# Fitting a minibinder to the strands of a polymer-forming cytoskeletal protein

The starting design was a 63-residue minibinder modelled against a polymer-forming cytoskeletal protein from Alphaproteobacteria.

Target sequence: MARPPFPPTPNAPPAPGGARPGAPGAAVAKKENDRRTLVVGRGISVQGTIQDAERLVVEGTVESSLINASELQIAQGGVFKGEVEVEDAELAGTIDGTLTVRGSLTIRSTGRLLGKAKCRRLKVEDGGQVTGQLEMITTPAAPAAAPATPPRPAAE

Starting design: DHNNGPVRITRLIVDKNEILTIVFESGRRLSLSADEPPKYPEGLRVWARRNARGRPEFFAEAQ

Computed backbone of the complex, before any changes:
Amino acid sequence: MARPPFPPTPNAPPAPGGARPGAPGAAVAKKENDRRTLVVGRGISVQGTIQDAERLVVEGTVESSLINASELQIAQGGVFKGEVEVEDAELAGTIDGTLTVRGSLTIRSTGRLLGKAKCRRLKVEDGGQVTGQLEMITTPAAPAAAPATPPRPAAE
Amino acid sequence: DHNNGPVRITRLIVDKNEILTIVFESGRRLSLSADEPPKYPEGLRVWARRNARGRPEFFAEAQ
Repeated sequence: MARPPFPPTPNAPPAPGGARPGAPGAAVAKKENDRRTLVVGRGISVQGTIQDAERLVVEGTVESSLINASELQIAQGGVFKGEVEVEDAELAGTIDGTLTVRGSLTIRSTGRLLGKAKCRRLKVEDGGQVTGQLEMITTPAAPAAAPATPPRPAAE
Repeated sequence: DHNNGPVRITRLIVDKNEILTIVFESGRRLSLSADEPPKYPEGLRVWARRNARGRPEFFAEAQ
């Protein structure tokens, strides 16, 4: 009935992390700088708050409250749900929510914009689609970019 | 009033014939083929060019 005493087994469980689940760290943008970049790799799902990212690359799935960043890239197969405000964005996957782009929005051939977006400049490749609401932000005409109105005082 | 509203688009698609179609919230539509000169609907500038591979790219910018 008694089992042998438990030996002090040097049982290392298989080392966790020997194989990373398909994290494509090398897909961190063509921009090689020290900007705070978060890459959500293929097969990774993030639900929560993302703060202080200057550049966000989504190859997997992100569901978040409002994110502020400078650049957003949603790769093919990537999905973003929630709200995001950036200066520039590139969409090759799907965004479902609210996207505010203060500068340029590029919709790649596989890009699908669902929900609402705002942008100043839009580039669309063949196959790109917008379904929902896209508001083009109107830039006011340059007020008095011309020289001061030539004073023509009435002869008094 | 006339220029205080943002330009709102309810649908935008580039079809198989390399034609951009934009449907505005007003109900007006714009079509631009890849080889046409720029058009200026509803305060947008809309144009196209071909990249180095010969594929069309379409652009819009609010004025």

All structures and outcomes here were predicted by computer, and none was tested experimentally.

The binder sat against target residues 120 to 139, mainly through two strands. In and just before its first strand, Val7, Ile9 and Leu12 made backbone hydrogen bonds with the target's Met136, Leu134 and Val130. In its fifth strand, Phe58 and Ala60 did the same with the target's Val124 and Leu122. Nonpolar side chains packed along both pairings, while binder Arg8, Glu57 and Glu61 formed salt bridges with target Glu135, Lys123 and Arg120, respectively.

## The two pairing strands

The first candidate, Thr10→Ser with Phe58→Val, ranked far worse than the start. Thr10 had only grazed target residues Val130 to Gly132, while Phe58 had bonded to target Val124 through its backbone. The mutant could not be placed reliably. Valine can make the same backbone bond, so the cause may have been indirect, such as lost bulk or serine's weaker preference for strands.

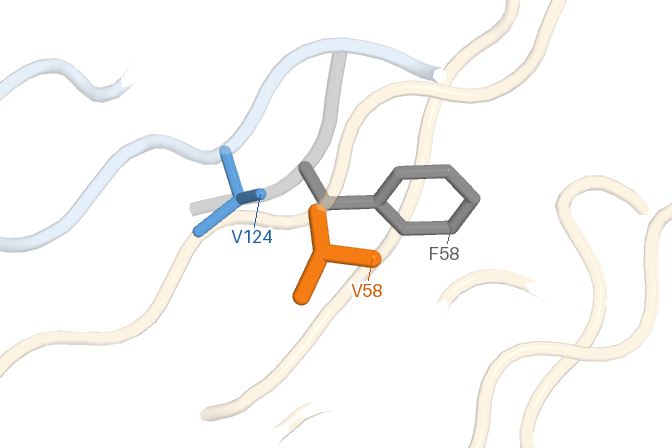
Phe58→Val beside target Val124, with the old side chain in gray, the new one in orange and the target in blue. These views use one predicted model apiece and draw its polar contacts as dashes; the text follows the consensus of the predictions, so the two can differ.

Ile9→Phe with Thr10→Gln was also a large predicted loss, leaving the binding mode uncertain. Ile9 had rested against the target's Leu134 and Met136, where a rigid ring may have fitted poorly. Both mutations also removed β-branched residues, which tend to keep a strand extended.

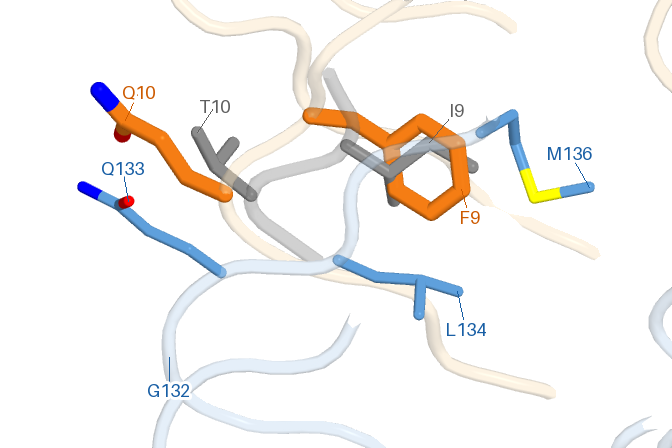
Ile9→Phe and Thr10→Gln near target Gly132, Gln133, Leu134 and Met136.

Leu12→Ala with Glu61→Gln scored far below the start. Leu12 had covered target Val124 and Val130, and Glu61 had paired with target Arg120 while lying against Arg121. No dependable complex emerged, plausibly because the pair removed both nonpolar surface and a complementary charge.

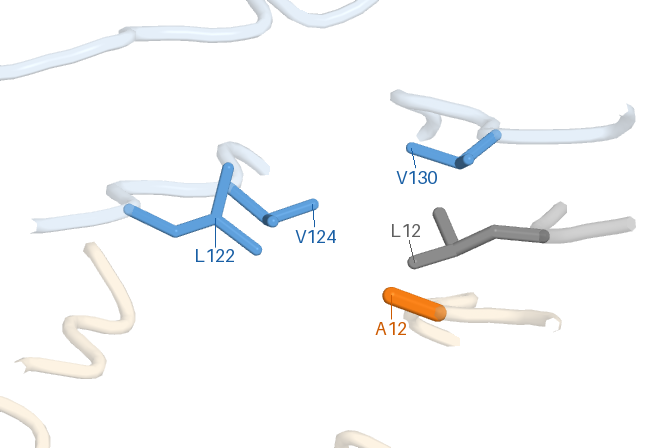
Leu12→Ala among target Leu122, Val124 and Val130.

Next came Ile13→Arg with Ala60→Leu, which the calculation strongly disfavored. Ile13 had leaned on target Gln129, and Ala60 had met target Leu122 with both a backbone bond and packing. Leucine may have crowded that close approach, but without a trustworthy model the new arginine was equally open to suspicion.

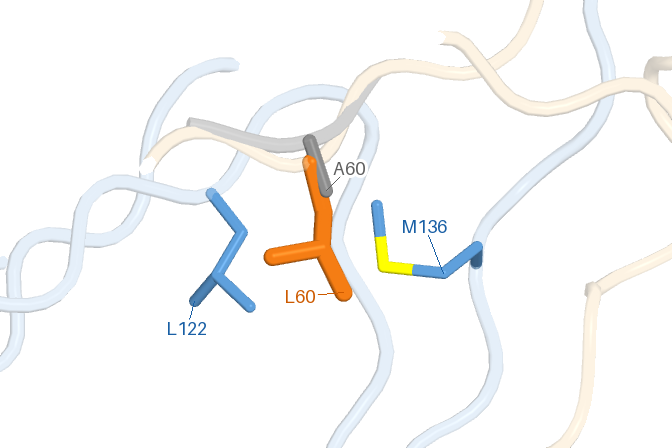
Ala60→Leu laid onto the earlier design's pose, near target Leu122 and Met136.

Glu57→Ala with Phe59→Leu came out far behind the start. Both original side chains had lain against target Lys123, and the mutant had no clear placement. Alanine removed a negative charge near target Glu125, but any relief was apparently outweighed, perhaps by losing the salt bridge and packing at the lysine.

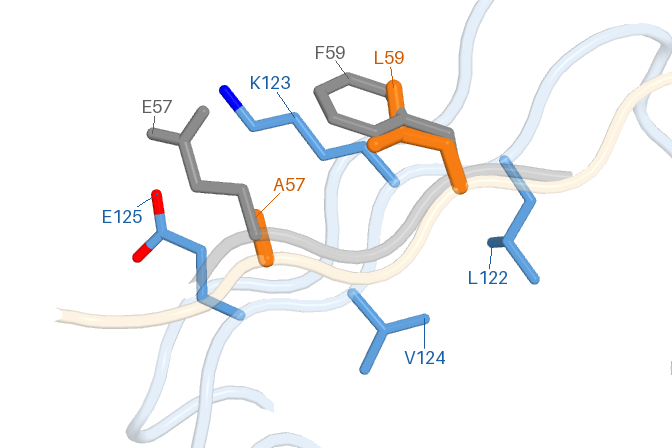
Glu57→Ala and Phe59→Leu along target Leu122, Lys123, Val124 and Glu125.

Combining Arg8→Tyr with Leu44→Val gave another large predicted loss. Arg8 had paired with target Glu135, and Leu44 had reached from the binder's fourth strand to target Met136. Tyrosine lacks the positive charge and valine has a shorter reach, either of which could explain why the complex became uncertain.

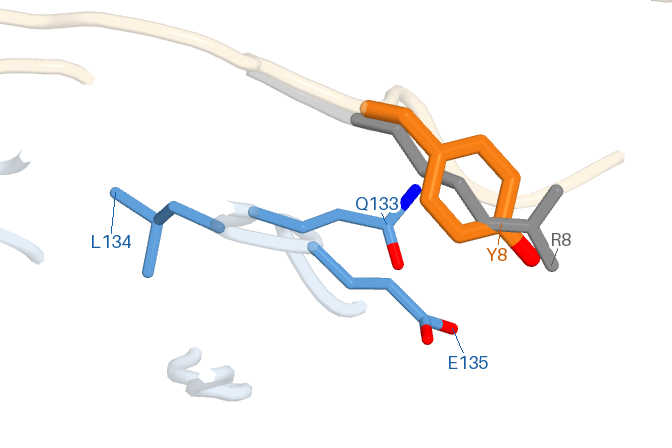
Arg8→Tyr beside target Gln133, Leu134 and Glu135.

## The N-terminal loop and the strand flanks

The candidate carrying Val7→Pro and Ile13→Phe ranked far better than the start and became the best design so far. In the binder's loop, Pro7 kept the backbone bond to target Met136 and added packing against it. Phe13 only brushed target Gly128 and Gln129, a lighter contact than isoleucine had made. Proline restricts the backbone and may have steadied the loop, although the gain belonged to the pair. Both mutations were carried forward.

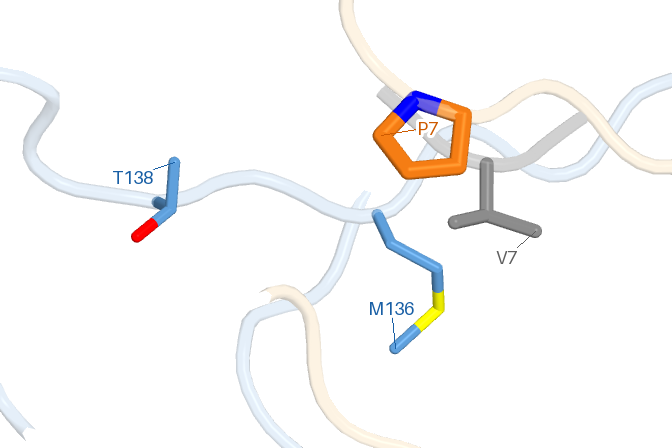
Val7→Pro near target Met136 and Thr138.

On that background, Leu44→Asn with Glu61→Pro scored far below the best design so far. Leu44 had contacted target Met136, and Glu61, now without its salt bridge, had rested on target Arg121. The variant had no reliable position. Asparagine is a poor partner for methionine and proline can disrupt a strand, so either could have been responsible.

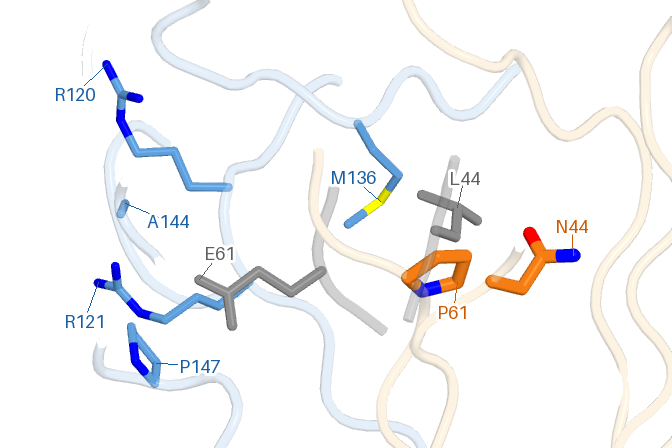
Leu44→Asn and Glu61→Pro laid onto the earlier design's pose, near target Arg120, Arg121 and Met136.

Arg11→Met with Phe13→Glu ranked worse. Arg11 had skimmed target Val130 and Thr131, whereas methionine skimmed only Val130. Glu13 stayed as loosely associated with target Gly128 and Gln129 as the ring had been. These small contact changes did not explain the loss.

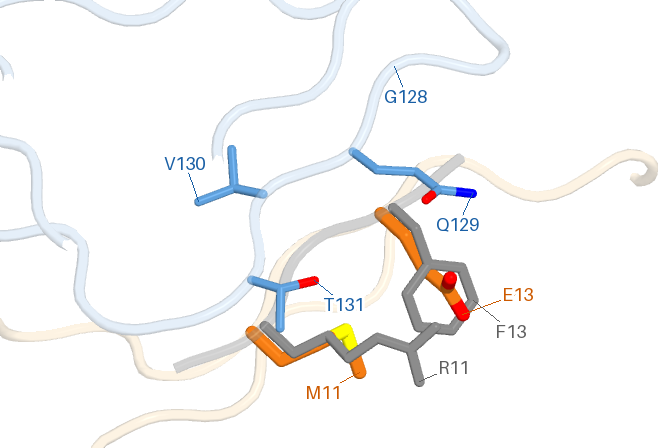
Arg11→Met and Phe13→Glu along target Gly128, Gln129, Val130 and Thr131.

The calculation heavily disfavored Arg11→Ile with Glu61→Phe. Arg11's light contacts and Glu61's packing against target Arg121 gave way to an ill-defined complex. Both mutations exchanged a charge for a hydrophobic group, which at position 61 may have suited the nearby target arginines less well.

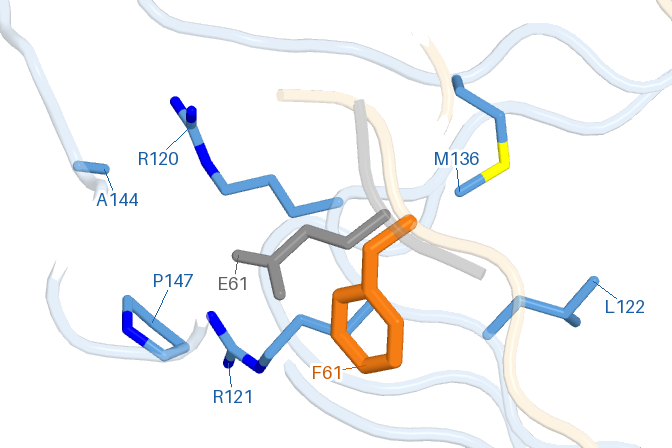
Glu61→Phe laid onto the earlier design's pose, near target Arg120, Arg121, Leu122 and Met136.

Pro6→Lys with Arg55→His came out behind in the prediction. Lys6 preserved the loop's packing against target Glu135 and added a salt bridge to it. In the fifth strand, however, His55 lost arginine's bridge to target Asp126 and found no lasting replacement. The new charge pair apparently did not make up for losing the old one, or for loosening the loop.

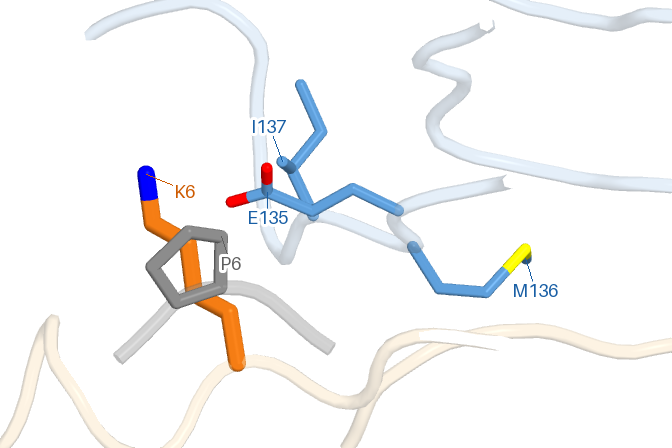
Pro6→Lys beside target Glu135, Met136 and Ile137.

## Around the target's turn and its basic strand

Val14→Leu with Ala62→Leu ranked far worse than the best design so far. Val14 had sat against Asp126 in the target's turn, and Ala62 against target Met136. With both side chains enlarged, the binder could not be positioned with confidence, suggesting that at least one site had little spare room.

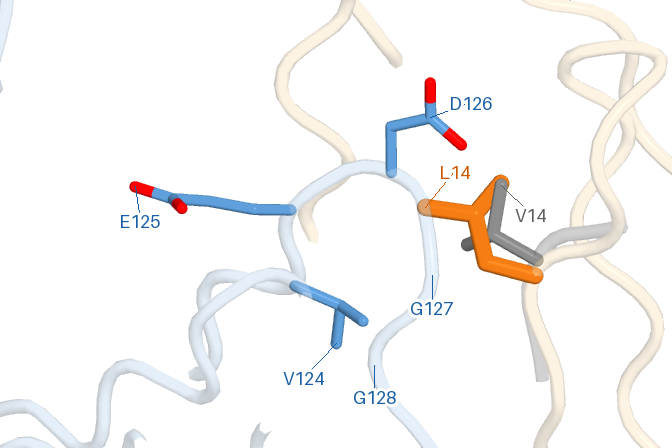
Val14→Leu laid onto the earlier design's pose, beside target residues Val124 to Gly128.

Phe13→Tyr with Glu25→Ser produced a large predicted loss. Like phenylalanine, Tyr13 made only glancing contact with target Gly128 and Gln129. In a binder loop, Ser25 gave up glutamate's faint contact with target Gln133. The contacts offered little reason for so large a drop.

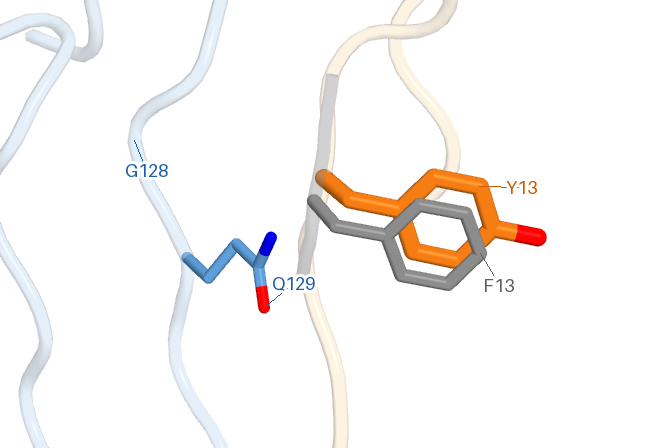
Phe13→Tyr beside target Gly128 and Gln129.

Phe59→Leu with Glu61→Asp scored about level with the best design so far and was not kept. Leu59 still lay against target Lys123, and Asp61 against target Arg121, so smaller residues of similar character seemed sufficient. This hinted that Glu57→Ala had been the costly partner of Phe59→Leu earlier, though the backgrounds differed.

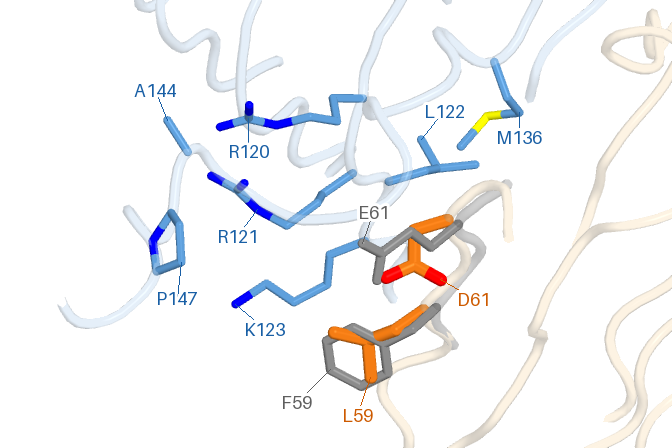
Phe59→Leu and Glu61→Asp near target Arg120, Arg121, Leu122 and Lys123.

## Outlying positions and the first strand

Asn3→His with Arg29→Val came out ahead, and both mutations were carried into the new best design so far. Neither position, one in the N-terminal loop and one in the third strand, contacted the target consistently before or after. Elsewhere, binder Val14 gained packing against target Val124, while binder Pro56 lost its contact with target Asp126. The benefit was presumably indirect, perhaps a small adjustment of the binder's sheet.

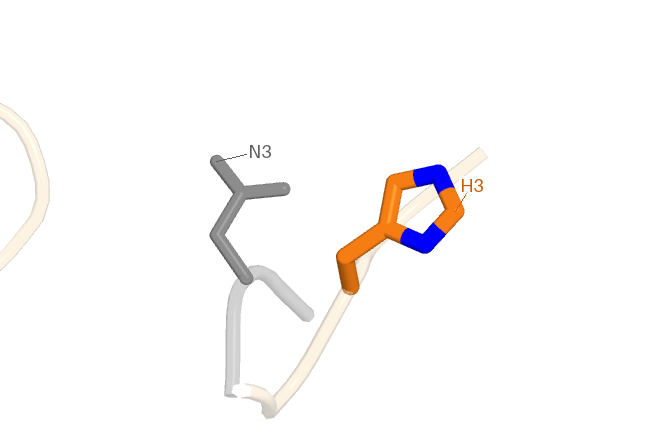
Asn3→His, with the earlier binder laid onto the candidate's pose and no target residue close enough to draw.

Against this design, Ile9→Thr with Arg11→Ile was strongly disfavored. Ile9 had both bonded to and packed against target Leu134, while Arg11 had remained a marginal contact. The mutant lacked a convincing placement. Threonine keeps β-branching but brings a hydroxyl to a nonpolar site, a plausible cost, though Arg11→Ile had also featured in an earlier large loss.

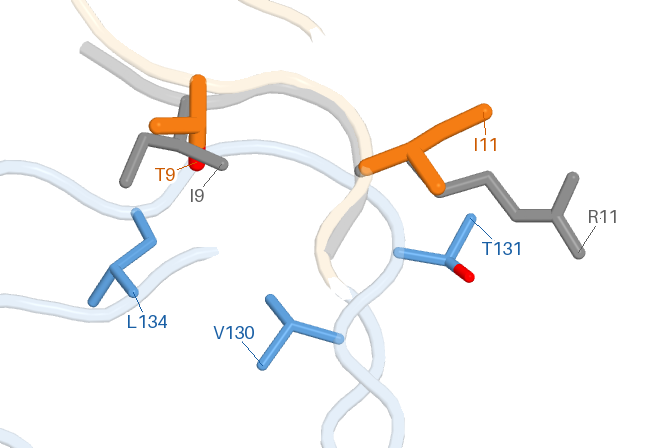
Ile9→Thr and Arg11→Ile laid onto the earlier design's pose, near target Val130, Thr131 and Leu134.

Pro7→Val with Phe13→Ile, which restored the starting residues at both positions, scored below the best design so far. Val7 matched proline's backbone bond and packing at target Met136, and Ile13 rested on target Gln129 as Phe13 by now did. The contacts therefore did not explain the difference, but the result agreed with the earlier preference for Pro7 and Phe13 together.

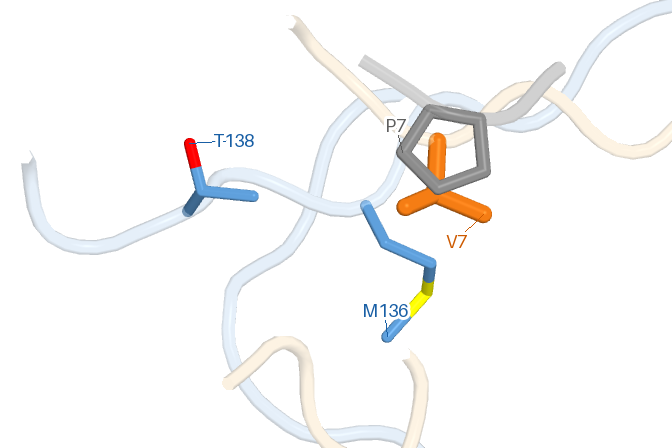
Pro7→Val near target Met136 and Thr138.

## The whole interface

The best design overall carried Asn3→His, Val7→Pro, Ile13→Phe and Arg29→Val. It ranked far better than the start, and its interface was predicted with confidence.

Final design: DHHNGPPRITRLFVDKNEILTIVFESGRVLSLSADEPPKYPEGLRVWARRNARGRPEFFAEAQ

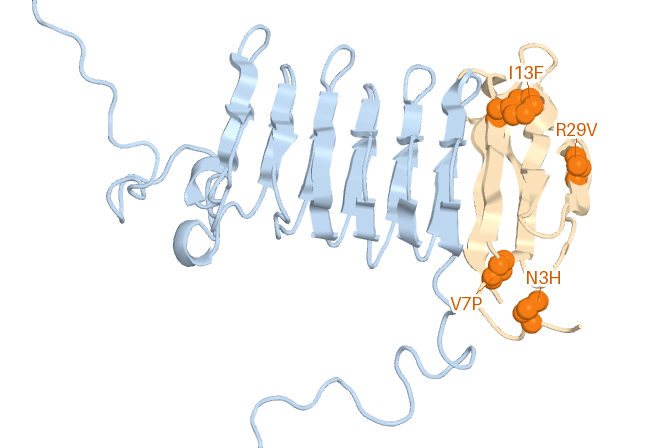
The final complex, with the target in pale blue, the binder in pale orange and the side chains that differ from the start as orange spheres.

For this target, the predictions favored a binder that paired backbones along two strands. Binder positions 7, 9, 10, 12 and 14 bonded to the target stretch from Gly127 to Met136, while positions 58 and 60 bonded to target Val124 and Leu122. Nonpolar side chains of matching size accompanied those bonds: Ile9 against target Leu134, Leu12 and Val14 around target Val124, a small Ala60 against target Leu122, and Pro7, Leu44 and Ala62 around target Met136.

Around that core, the favored design kept complementary charges, with binder Arg8, Arg55 and Glu57 facing target Glu135, Asp126 and Lys123. Leucine at 59 and aspartate at 61 were tolerated together. The predicted gains came from Pro7 with Phe13 and from His3 with Val29, pairs that left the central side chains intact.

The predictions argued against shrinking or enlarging those central nonpolar residues, making them polar, or removing the salt bridges that the final design retained. Because every candidate changed two residues, each preference at a single position remains an inference.